The target was phosphoglycolate phosphatase from Bacilli, an enzyme that removes the phosphate from 2-phosphoglycolate. The site was formed mainly by helices and loops, and mixed hydrophobic side chains with polar groups and exposed backbone.

Target sequence: MKKAIIFDMDGTLFQTNLILEPALSATFDVLRTKGLWQGETPIAQYREIMGVTLPVVWETLCPMHTLEVREASNVLFHEKLIELIRNGKGALYPNAEQTLATLANDYHLYIASNGQKEYLQAIVETYKLNRFIEGTYSIQSIPSGHKSDLVRSVIEENSIQAGAVVGDRSSDIQAARDNQLFSIAVRFDFAQESELQKAHIVIDNLQEIPSALATIL

Starting minibinder, 63 residues: MSLDEQFEELMREFDRYAREHGLRLSFSDQMDLEYRIREFRRTKDPEVLEQIRDFVQLMKEEN

Nothing was measured in the laboratory: all structures and binding outcomes were computed.

Residues below belong to the binder unless marked as the target's. The binder's second helix supplied most of the starting interface, with F27 nestled among target T16, L20, F77, L81 and Y119. Each trial altered the parent, meaning the best design so far.

Trial 1 made D15→Y in the first helix, where aspartate rested against target V56. The change was predicted to render the binder less sticky toward the target, and was dropped. Tyrosine touched target T53, P55 and V56, but binder Q30 lost its hydrogen bond to the backbone of target V52. Accommodating the ring may have displaced a more useful interaction.

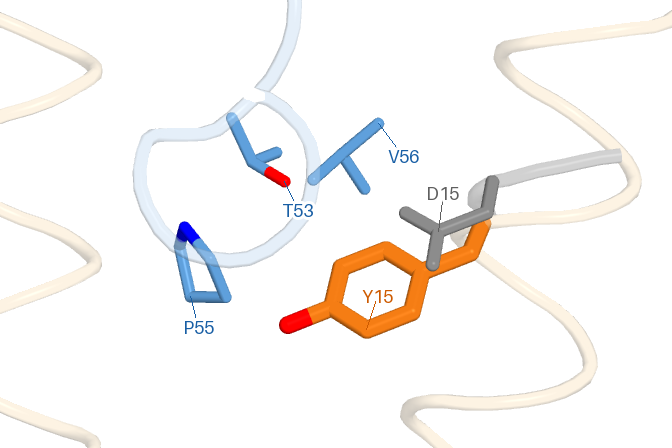
D15→Y beside target T53, P55 and V56, with the old side chain gray, the new one orange and target residues blue. Only one of the repeated predictions is pictured each time, with dashes for its possible hydrogen bonds; the discussion ignores those that don't recur across predictions.

Trial 2 made E34→R in the second helix. Glutamate lay against target L54 and N74 and hydrogen-bonded to target N74 and Q116. Following the change, the target was expected to be bound far worse than by the parent, which stayed. No reliable pose emerged, so contacts could not explain the result, though arginine's length and reversed charge may have suited this spot poorly.

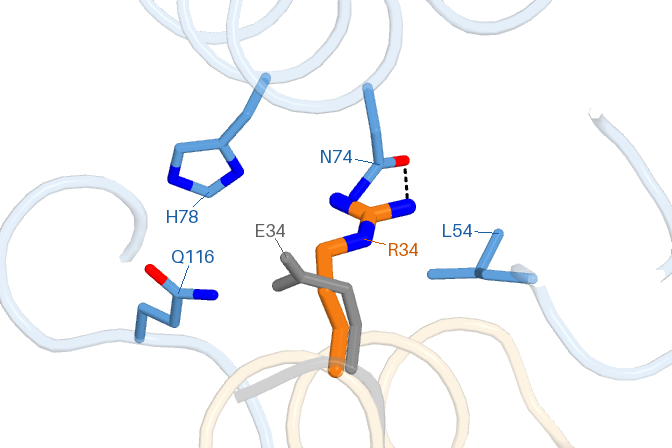
E34→R with target L54, N74, H78 and Q116.

Trial 3 replaced the same glutamate with a nonpolar residue, E34→L. Computed binding was much weaker, and the change was discarded. Leucine still met target L54 and N74 but could not hydrogen-bond, and the backbone of binder M31 lost its bond to target Q116. The position seemed to need a suitable polar group.

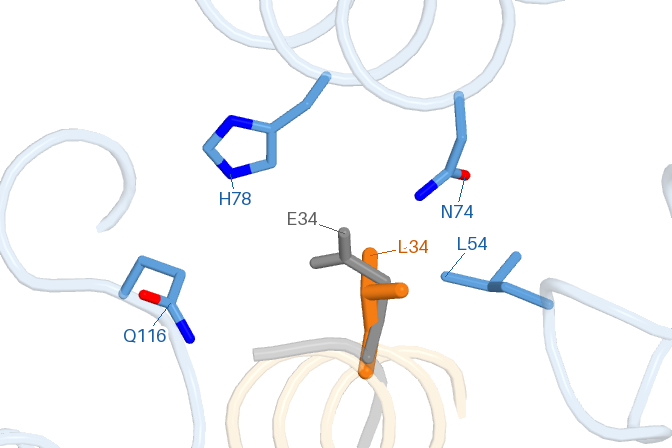
E34→L with target L54, N74, H78 and Q116.

Trial 4 made M11→Q in the first helix, where methionine only grazed target T53. Under this change, modelled binding was essentially unaffected, and the parent stood. Glutamine just brushed target P55, suggesting a position too peripheral for the added polarity to matter.

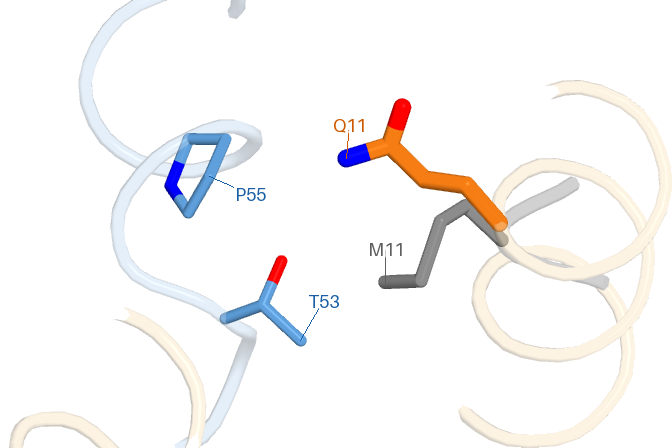
M11→Q near target T53 and P55.

Trial 5 made D32→H in the second helix, where aspartate sat against target N114 and I139. In the prediction, this rendered the binder stickier, and it became the parent. Histidine kept the contact with target I139, while binder R36 lost a hydrogen bond to that residue's backbone. The contacts did not explain the gain, although a largely neutral ring may be easier than a carboxylate to bury beside isoleucine.

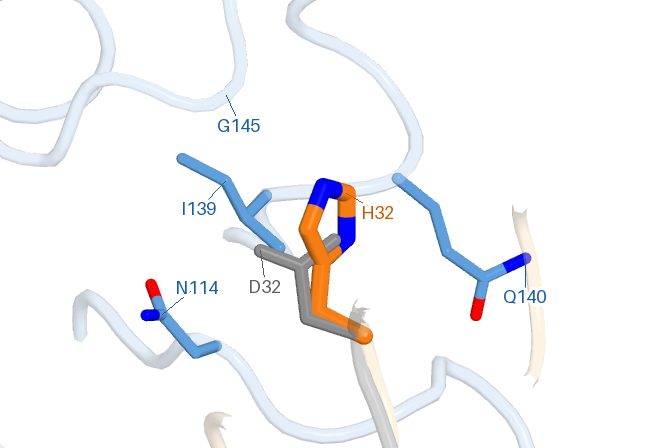
D32→H among target N114, I139, Q140 and G145.

Trial 6 combined M31→Q + Y35→F + R38→Q in the second helix. M31 contacted target H78, G115, Q116 and Y119, Y35 leaned on target Q116 and Q140, and R38 skimmed target V75. The target was predicted to be bound better than by the parent, and all three changes were carried forward. Q31 left target H78, kept its own backbone's bond to target Q116 and added a hydrogen bond to that residue's backbone. F35 retained tyrosine's partners, and Q38 scarcely reached target E71. The added bond may have helped, but no change was tested alone. Binder E34 meanwhile lost its bond to target Q116.

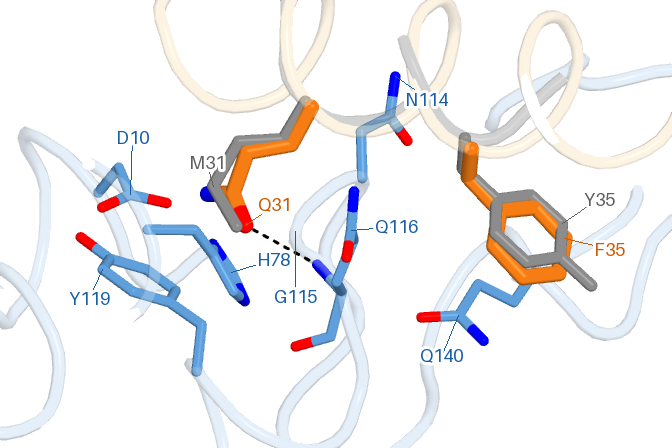
M31→Q + Y35→F with target H78, G115, Q116, Y119 and Q140.

Trial 7 combined F27→Y + Q31→R + L58→V. F27 sat among target T16, L20, L81 and Y119, Q31 bonded to target Q116, and L58 in the third helix touched target H146. Predicted binding was much weaker, so the parent remained. Y27 and R31 both hydrogen-bonded to target H78 and left target Y119, while V58 kept leucine's partner. A hydroxyl in a greasy pocket or a long, charged neighbor could have been costly, but their effects were inseparable.

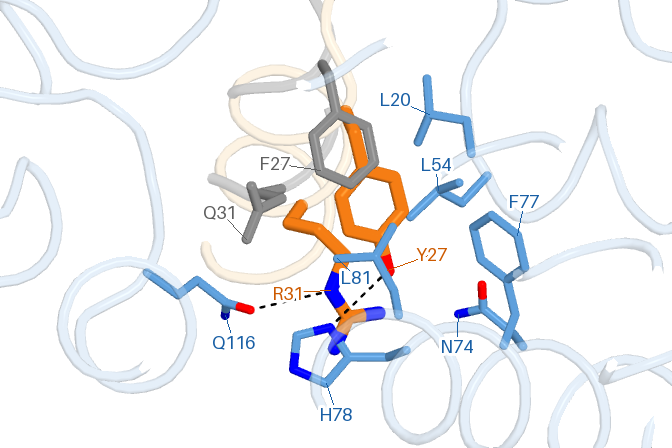
F27→Y + Q31→R with target L20, L54, F77, H78, L81 and Q116.

Trial 8 made L33→Q in the second helix, where leucine pressed against target T53. Under this change, computed binding was far worse, and leucine stayed. Glutamine reached the same threonine, but binder R36 lost its bond to the backbone of target Q140. With F14 and L25 also surrounding target T53, the amide probably disturbed a hydrophobic cluster.

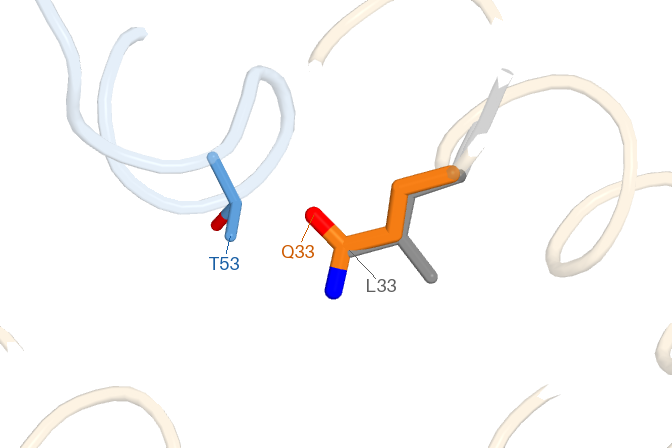
L33→Q beside target T53.

Trial 9 made D54→N in the third helix, where aspartate had no lasting contact with the target. The modelled binder was rendered neither appreciably more nor less sticky, and the parent was kept. Asparagine found no partner either, which probably explained why removing the charge mattered little.

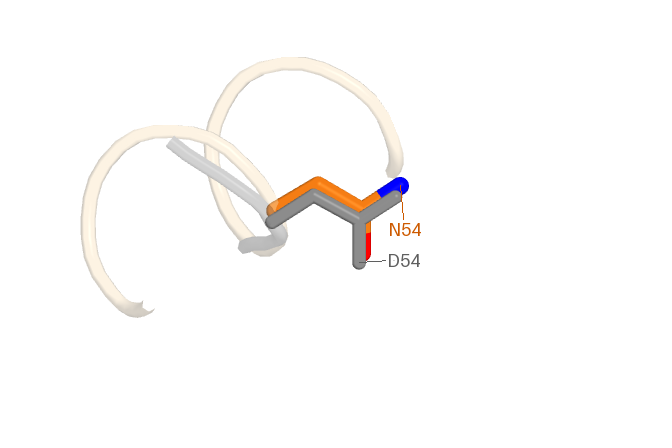
D54→N, with no target residue near enough to draw.

Trial 10 made E34→S. In this parent, glutamate touched target L54 and hydrogen-bonded to target N74. Following the change, the target was expected to be bound about as well as before, and glutamate was retained. Serine preserved both interactions. Set beside leucine and arginine, tried on an earlier parent, this suggested that a well-placed bond to target N74 mattered more than negative charge.

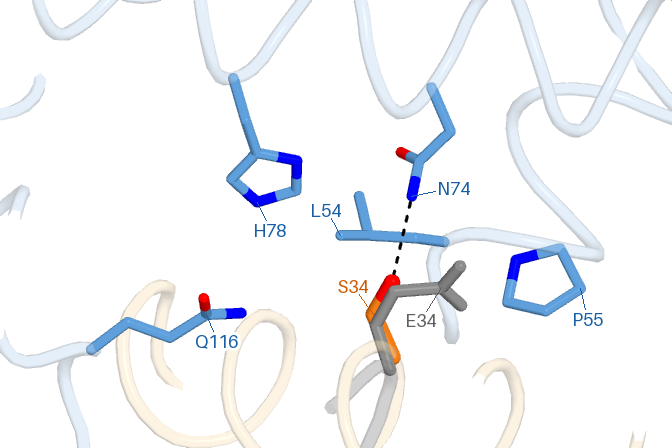
E34→S with target L54, P55, N74, H78 and Q116.

Trial 11 made Q38→Y, replacing a second-helix glutamine that only brushed target E71. Binding afterward was computed to be weaker, and the change was set aside. Tyrosine made no stable target contact, though binder E34 gained a hydrogen bond to target H78. The contacts offered no clear reason for the loss.

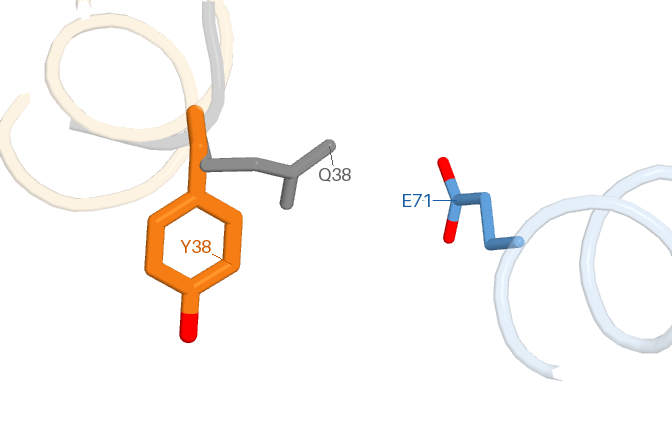
Q38→Y near target E71.

Trial 12 made L23→Y in the loop before the second helix, where leucine grazed target G51. Under this change, predicted binding was worse, leaving the parent in place. Tyrosine only skimmed target G51 and R169, while binder R24 shifted its packing from target G51 to M50 and binder D15 left target V56. The larger ring may have nudged the loop.

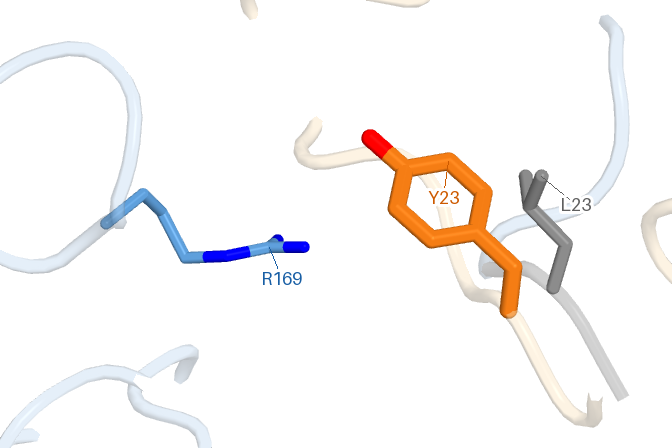
L23→Y near target R169.

Trial 13 combined D15→E + S26→G + D54→N. D15 touched target V56, loop residue S26 scarcely met target R169, and D54 had no steady partner. Together they left the binder about as sticky in the prediction, and none was kept. E15 held target V56 and added a hydrogen bond to target T53, while the other two stayed peripheral. An exposed bond may have gained little over bonding to water, or opposing effects may have cancelled.

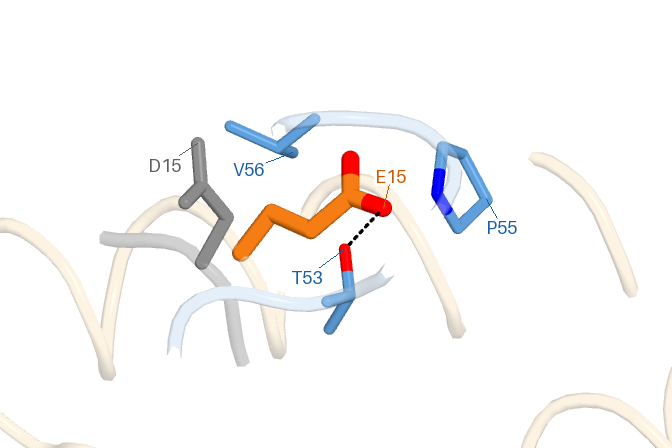
D15→E beside target T53, P55 and V56.

Trial 14 combined S26→Q + S28→Y + Q31→Y. S26 brushed target R169, S28 in the second helix touched target N114, and Q31 engaged target G115, Q116 and Y119. The target was predicted to be bound far worse than by the parent, and the set was rejected. Q26 settled against target R169 and Y28 reached target D10 as well as N114. Y31 moved to target L54, F77 and H78, giving up its hydrogen bonds, and binder E34 lost its bond to target N74. The added bulk plausibly disrupted this polar network.

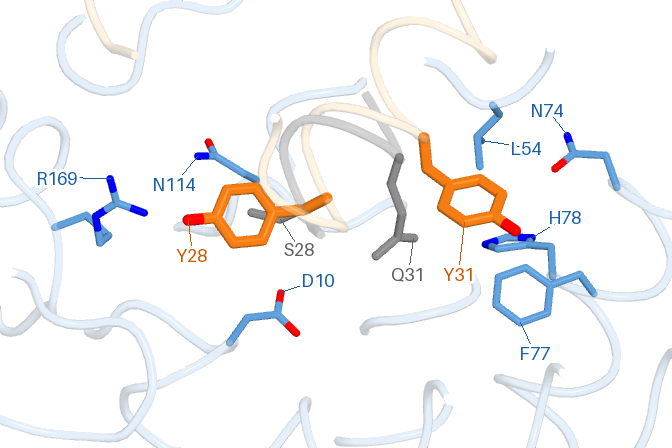
S28→Y + Q31→Y with target D10, L54, N74, F77, H78 and N114.

Trial 15 combined L25→S + H32→T + F35→S. Loop residue L25 touched target T53 and bonded backbone to backbone with target G51. H32 met target N114 and I139, and F35 met target Q116 and Q140. Modelled binding was much weaker, and the parent stood. T32 bonded to the backbone of target N114 and S35 to target Q140, but S25 lost leucine's packing and backbone bond, and binder L33 left target T53. The new bonds apparently could not repay those losses, though no single change could be blamed.

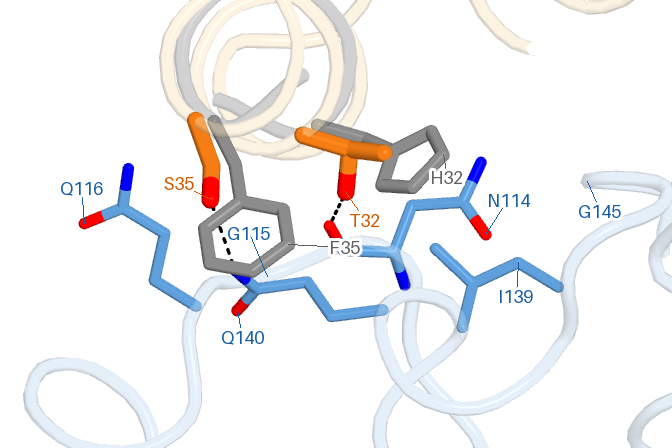
H32→T + F35→S with target N114, Q116, I139 and Q140.

The best design came from trial 6 and carried M31→Q + D32→H + Y35→F + R38→Q. It was predicted to bind far better than the start, with a confidently modelled interface.

Final sequence: MSLDEQFEELMREFDRYAREHGLRLSFSDQQHLEFRIQEFRRTKDPEVLEQIRDFVQLMKEEN

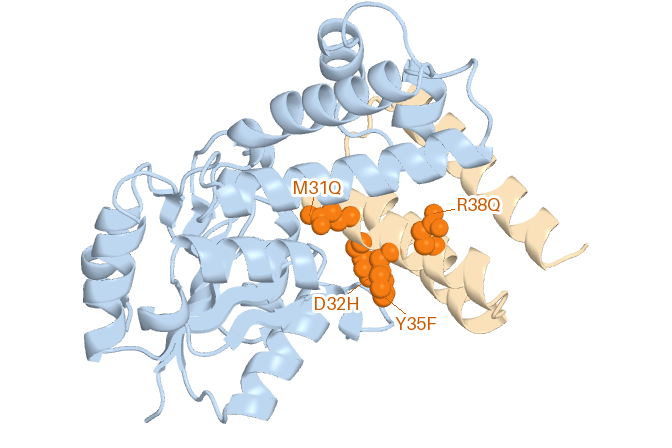
The final complex, with the target pale blue, the binder pale orange and side chains that differ from the start as orange spheres.

The predictions favored a binder centered on its second helix, with phenylalanine at 27 in the pocket by target L20 and L81, and hydrophobic residues at 25 and especially 33 around target T53. They preferred histidine to aspartate at 32, beside target I139, and accepted glutamate or serine at 34 as a hydrogen-bond partner for target N74. Glutamine at 31, bonding to the backbone of target Q116, and an aromatic ring at 35 also appeared suitable, although the evidence for 25, 27, 31 and 35 came only from combined changes.

The predictions disfavored glutamine at 33, leucine or arginine at 34, and tyrosine at 15, 23 or 38, along with combinations that enlarged 31 or made 25, 32 and 35 small and polar. Overall, they favored preserving the hydrophobic packing and central hydrogen bonds over simply adding contacts.